# Editing an antibody Fv against a FeoA-like protein

Target, a ferrous iron transporter FeoA-like domain-containing protein from Bacillota: MKTLEQLNIGDKMIVKNLSKESTVRRRLLDMGITPGVSLEVTGKAPFGDPIEILVRGYKLSLRKNEAESVMGE

Starting Fv: VH: QVQLQQSGAELSKPGASVKMSCKASGYTFTNYIMHWIKQRPGQGLEWIGYIDVYNGDTEYNQNFKDKATLTADKSSSTAYMELSSLTSEDSAVYYCARLISYDSYWGQGTTLTVSS VL: DIQLTQSPSSLAVSAGDNVTMSCKSSQSLLEDIRGNLFFAWYQQKPGQSPKLLIYWASTRSSGVPDRFTGSGSGTDFTLTISRVQVEDLAIYYCHQSESGYTFGGGTKLEIK

The two are predicted to dock like this:
Amino acid sequence: MKTLEQLNIGDKMIVKNLSKESTVRRRLLDMGITPGVSLEVTGKAPFGDPIEILVRGYKLSLRKNEAESVMGE
Amino acid sequence: QVQLQQSGAELSKPGASVKMSCKASGYTFTNYIMHWIKQRPGQGLEWIGYIDVYNGDTEYNQNFKDKATLTADKSSSTAYMELSSLTSEDSAVYYCARLISYDSYWGQGTTLTVSS
Amino acid sequence: DIQLTQSPSSLAVSAGDNVTMSCKSSQSLLEDIRGNLFFAWYQQKPGQSPKLLIYWASTRSSGVPDRFTGSGSGTDFTLTISRVQVEDLAIYYCHQSESGYTFGGGTKLEIK
């Protein structure tokens, strides 16, 4: 099981778990990053922050700490 | 096509409990969280809470944590809300909604009337 | 929790008018380098469920006419409807989902 932050551009993930930290978890859920969803990394800035993903047909940008809170396969 | 079909109108007495349902179709039920929203007549929308259908986790508006209980049944693609210790302040339309920041689908609402 | 205050509470205009309504947040809804601003406008027509109109403060939801414009940042947000039409009769709610989930009190738009 990997974190979203560990993925390379072009990699895909099915989300399994989110961090239990309430503020980060709530924000991820509202972005549509929920257990069971599929996502793809479409971009990464230098040093891996921010990270661009495609989820549910939408492009979103995550901070590195948010991407570290998303775990999946 | 996404549809959220809510259970019919409820008429209840003060002090009782009521459980209403929200049946989802047209999408993978476990891939989204389900929100519940209250709207009293002539008033605005008030968030009650959500349930993460995948794992059963819930979060509640503090005003509702002793009032509402959210559950879900994956096998029937149905979310439930139970309201306890009813008072006249609970008379409202209650919506289930599949909400994320860029997309929303709402049920048609369930009207609850609490009368003495 | 973040409080959202809408003004005016109601207004009545003629078809073809331009209208502006505002929503003020008790706390700044600032997004830094991510560019995501979790603020939305909902439209609720008489007898209907709410419908997402604007998300990320300024992006129109699918099928929403371009006469609807959302703008603002921080604590001050605006919905503008140009050339209002009879079908725009509704209550408009602002919504934030950055910290909790909060709706504003609504602005009722009536068409003379």

The site covered the target's helical stretch from Arg25 to Met31, the loop around Pro35, and the segment from Arg56 to Arg63. Binder residues are labelled heavy or light and numbered sequentially along each chain; all other residues are the target's. Each design was made from the best one so far, the parent. However plausible, all structures and binding effects here were computed, not measured.

## Design 1

The predicted outcome of heavy Y54F + Y102P + light R34W + S99H was essentially no change in binding. Heavy Pro102 still touched Arg56 and Tyr58 but lacked the tyrosine's hydrogen bond to the Met31 backbone. The pose shifted, heavy Phe54 lay against Lys20 and Arg25 instead of Pro35, and heavy CDR1 lost hydrogen bonds to Thr34 and Arg56. Light His99 made no lasting contact, but light Trp34 reached Glu52, Lys59 and Leu60, perhaps offsetting the losses. The parent stayed.

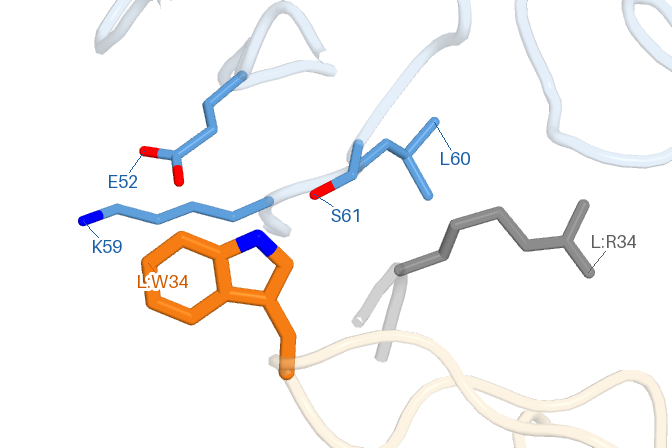
Light R34W near target Glu52, Lys59, Leu60 and Ser61, with the old binder laid onto the new pose (old side chain gray, new orange, target blue). These views use one predicted model apiece and draw its polar contacts as dashes; the text counts only contacts that most of the models share.

## Design 2

Relative to the parent, heavy Y32R + S101Y greatly weakened the predicted association. Heavy Tyr32 had hydrogen-bonded to Arg56, and heavy Ser101 to the Asp30 backbone. The variant could not be placed reliably, so charge repulsion at Arg56 and crowding near Asp30 remained guesses. Neither edit was kept.

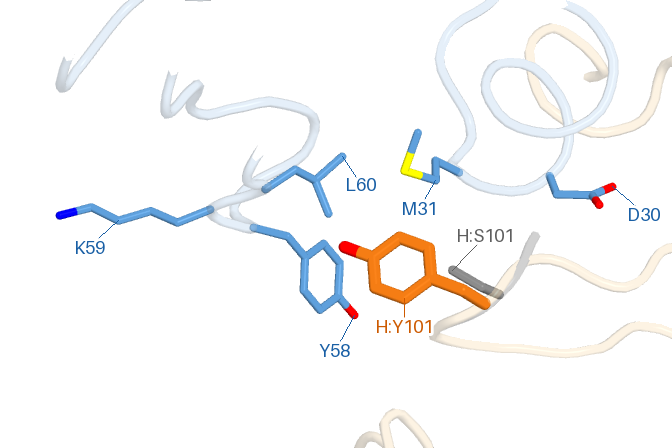
Heavy S101Y with target Asp30, Met31, Tyr58, Lys59 and Leu60.

## Design 3

In modelled binding, the heavy D52S + D57H + I100L + light Y101N variant was severely impaired. The edits removed both aspartates that paired with Arg25 and replaced side chains resting on Asp30, Gly32 and Arg26. No trustworthy pose emerged to show which change mattered, and all were dropped.

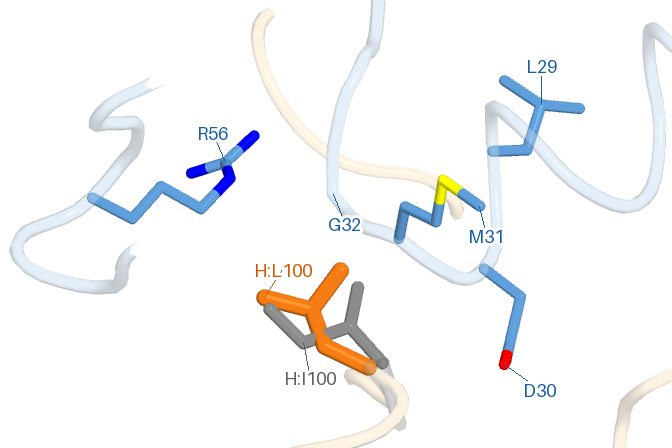
Heavy I100L laid onto the parent's pose, near target Leu29 to Gly32 and Arg56.

## Design 4

The computed result of heavy S101Q + light S97R was better engagement of the target. Heavy Gln101 kept the backbone-to-backbone hydrogen bond with Asp30, bonded to its side chain too, and packed against Asp30 and Met31. Light Arg97 replaced the serine's hydrogen bond to Asp30 with a salt bridge. A fuller set of partners for that carboxylate probably helped, though neither edit was tested alone. This became the parent.

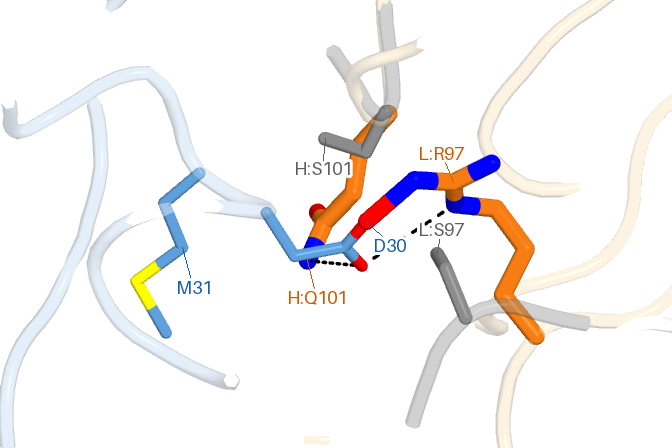
Heavy S101Q + light S97R around target Asp30 and Met31.

## Design 5

Compared with the new parent, heavy Y50G weakened the modelled association. Heavy Tyr50 had leaned on Arg26, whereas glycine made no stable contact, and heavy Ile100 also came away from Gly32. Removing the ring likely left a gap beside the target helix. The tyrosine stayed.

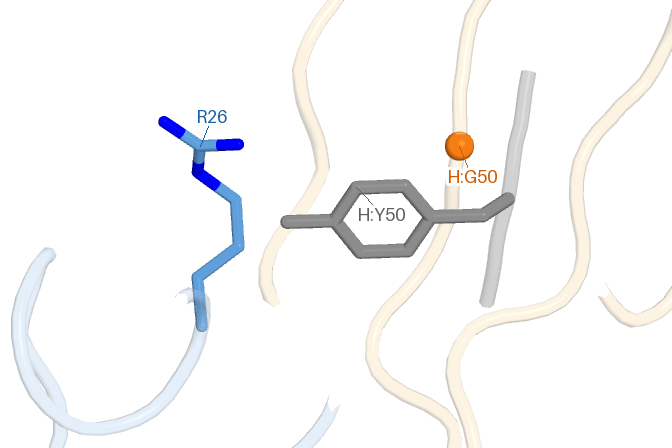
Heavy Y50G beside target Arg26.

## Design 6

Binding-wise, the heavy I100H + Y102L variant was predicted to be much poorer. Heavy His100 only grazed Asp30 and Gly32, where isoleucine had packed. Heavy Leu102 retained Arg56 and Tyr58 but lost Leu60 and Met31, including the hydrogen bond. Heavy Tyr32 and Gln101 also lost bonds to Arg56 and Asp30, suggesting that the disturbance spread. Both edits were discarded.

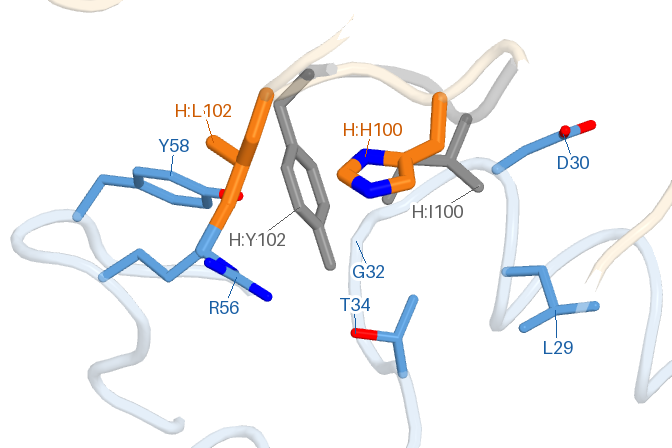
Heavy I100H + Y102L near target Asp30, Gly32, Arg56 and Tyr58, with the old binder laid onto the new pose.

## Design 7

The expected effect of heavy N31E + D52I on binding was an improvement. Heavy Ile52 gave up the Arg25 salt bridge and settled against Pro35, whose nonpolar ring suits an aliphatic neighbour. Heavy Asn31 had contacted Pro35, while heavy Glu31 bonded through its backbone to Thr34 and Arg56. Nearby, heavy Tyr54 gained a hydrogen bond to Lys16. Both edits were carried forward.

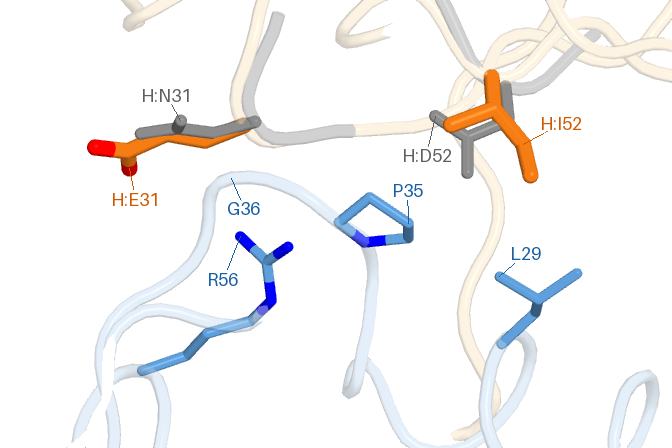
Heavy N31E + D52I near target Leu29, Pro35, Gly36 and Arg56, with the old binder laid onto the new pose.

## Design 8

Against this parent, the reversion heavy E31N did not appreciably alter the predicted association. Asparagine made the same backbone bonds to Thr34 and Arg56 and also touched Gly36. This pointed to heavy D52I as the source of the previous gain. Heavy Glu31 remained.

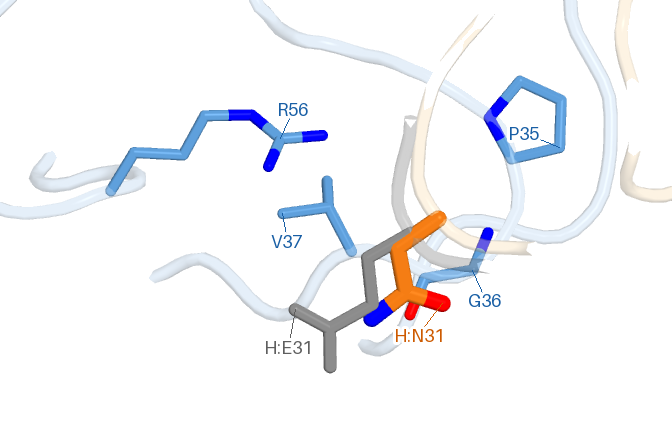
Heavy E31N with target Pro35, Gly36, Val37 and Arg56.

## Design 9

In computed binding, the heavy E31Q variant was about unchanged. Glutamine likewise kept the backbone bonds and reached Gly36. Because this position bonded through its main chain, the choice among these polar side chains apparently mattered little. The parent stood.

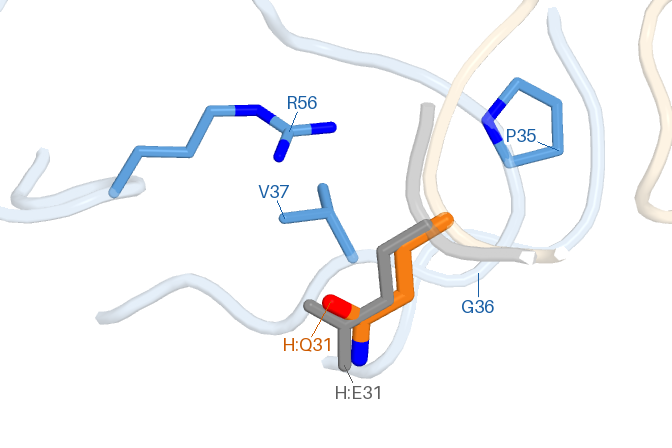
Heavy E31Q with target Pro35, Gly36, Val37 and Arg56.

## Design 10

For predicted engagement of the target, the outcome of heavy I33Y was a gain. Tyrosine lay against Leu29 and Thr34, as isoleucine had. Heavy Gln101 gained a backbone hydrogen bond to Asp30, while heavy Glu31 lost its bond to Thr34. The larger ring may have filled the space better, but the contacts gave no clear explanation. The edit joined the parent.

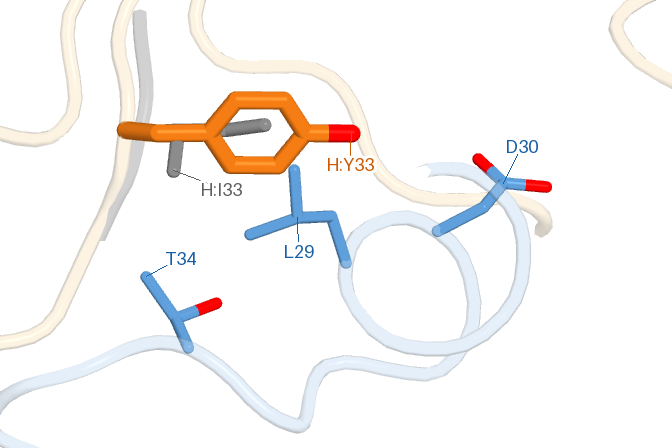
Heavy I33Y beside target Leu29, Asp30 and Thr34.

## Design 11

Relative to the parent, light D32S + R34D left the modelled association much as it was. Light position 32 only brushed Arg27 either way. Light Asp34 lost the arginine's Glu66 salt bridge and Met31 contact, but bonded to the Ser61 side chain as well as its backbone. Heavy Tyr33 gained a bond to the Asp30 backbone. These exchanges seemed to cancel, and the pair was not adopted here.

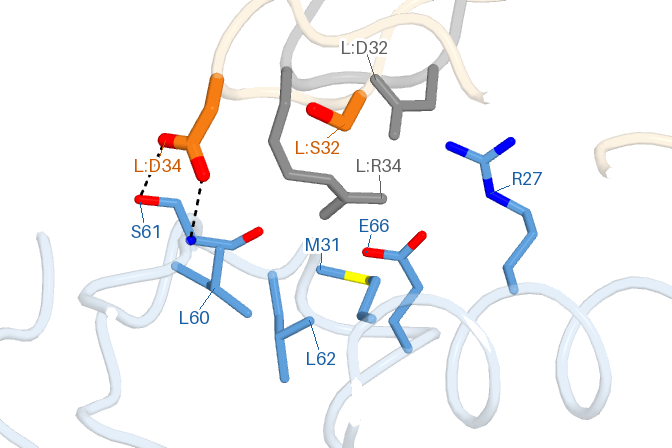
Light D32S + R34D near target Arg27, Met31, Ser61 and Glu66.

## Design 12

The heavy Y32L + Y102L + light I33L + R34F variant was predicted to bind far worse. Heavy Leu32 lost the tyrosine's hydrogen bond and packing with Arg56, which now sat near the like-charged heavy Arg98. Light Phe34 touched Pro50, Ser61 and Arg63 but could not reproduce the polar bonds to Ser61 and Glu66. Heavy Leu102 and light Leu33 kept their predecessors' contacts. Loss of polar partners was a plausible cause, and the parent was retained.

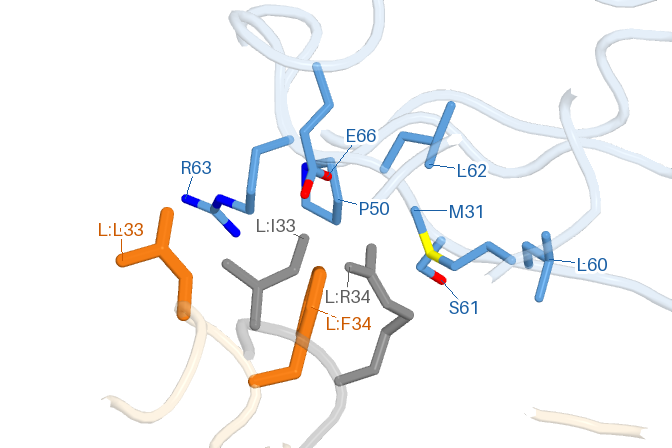
Light I33L + R34F near target Pro50, Ser61, Arg63 and Glu66.

## Design 13

The computed effect of heavy Y32H + light L30I on binding was negligible. Heavy His32 no longer packed against Arg56 but preserved the hydrogen bond, suggesting that another polar ring could stand in for tyrosine. Light position 30 had no persistent target contact before or after. Neither edit was kept.

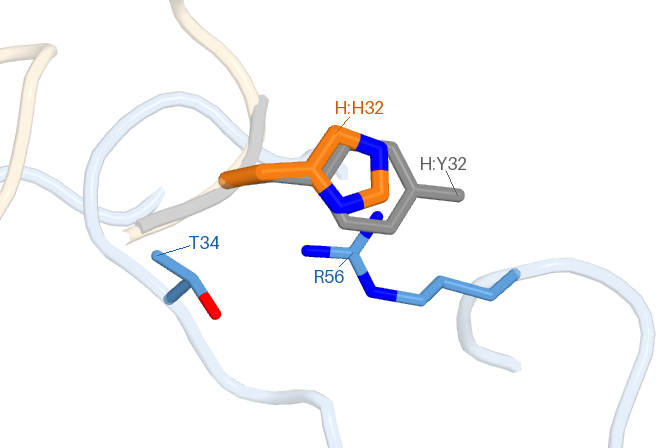
Heavy Y32H with target Thr34 and Arg56.

## Design 14

Compared with the parent, light D32S + I33A + R34D + R97S strengthened the predicted association. Light Ala33 lay along Ser61, Leu62 and Arg63, where isoleucine had packed only against Arg63, so the smaller residue may have let the loop sit closer. Light Asp34 again exchanged the Glu66 salt bridge for a bond to the Ser61 side chain, and light Ser32 stayed peripheral. Light Ser97 returned from a salt bridge to a hydrogen bond with Asp30.

Since light D32S + R34D alone had been neutral, the gain probably needed light I33A, R97S or both. All four edits were carried forward.

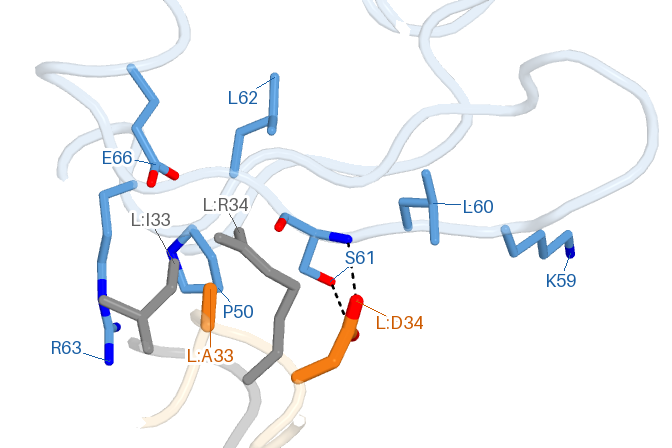
Light I33A + R34D near target Pro50, Lys59 to Arg63, and Glu66.

## Design 15

In modelled binding, the heavy Y102S + light D34R variant was impaired. Heavy Ser102 lost the tyrosine's contacts with Met31 and Tyr58, and neighbouring heavy Gln101 lost packing and a hydrogen bond with Asp30. Light Arg34 touched Ser61 without the aspartate's hydrogen bonds. Either edit could have been responsible, and both were dropped.

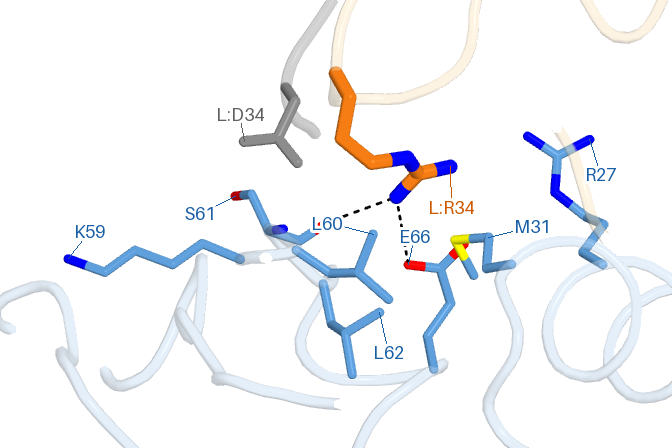
Light D34R near target Met31, Leu60, Ser61 and Glu66.

## The final design

Design 14 was the best overall, with far better predicted binding than the start. It carried heavy N31E + I33Y + D52I + S101Q + light D32S + I33A + R34D.

Final sequence: VH: QVQLQQSGAELSKPGASVKMSCKASGYTFTEYYMHWIKQRPGQGLEWIGYIIVYNGDTEYNQNFKDKATLTADKSSSTAYMELSSLTSEDSAVYYCARLIQYDSYWGQGTTLTVSS VL: DIQLTQSPSSLAVSAGDNVTMSCKSSQSLLESADGNLFFAWYQQKPGQSPKLLIYWASTRSSGVPDRFTGSGSGTDFTLTISRVQVEDLAIYYCHQSESGYTFGGGTKLEIK

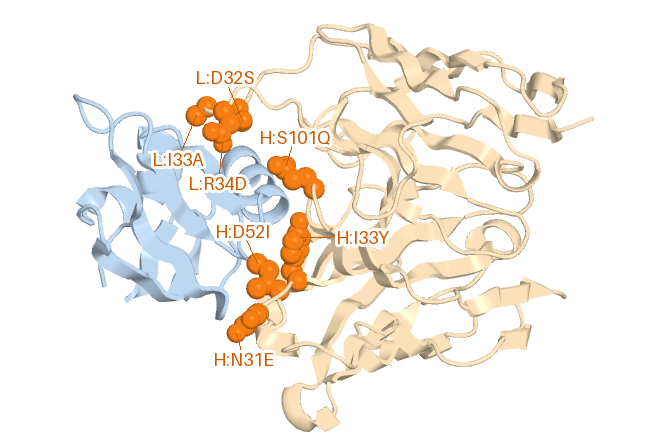
The final complex, with the target pale blue, the binder pale orange and side chains that differ from the start as orange spheres.

## What the target wanted

Around the target helix, the predictions favored hydrogen-bond partners for Asp30, supplied by heavy Gln101 and light Ser97; a salt bridge there was unnecessary. They also favored tyrosines at heavy 33 and 50 against Leu29, and a nonpolar heavy Ile52 against Pro35. Heavy Glu59 and light Glu98, never varied, paired with the target's Arg25 to Arg27.

Farther along the site, the better-predicted designs had a polar ring at heavy 32 for Arg56, a small light Ala33 along Ser61 to Arg63, and light Asp34 bonding to Ser61. Heavy 31 accepted each polar residue tried.

The predictions argued against removing the heavy Tyr50 ring. Replacing heavy Ile100, or placing arginine or leucine at heavy 32, tyrosine at heavy 101, or leucine or serine at heavy 102, also accompanied predicted losses. Those edits were tested only in combinations, and proline at heavy 102 was tolerated in a shifted pose, so they warranted caution more than a firm rule.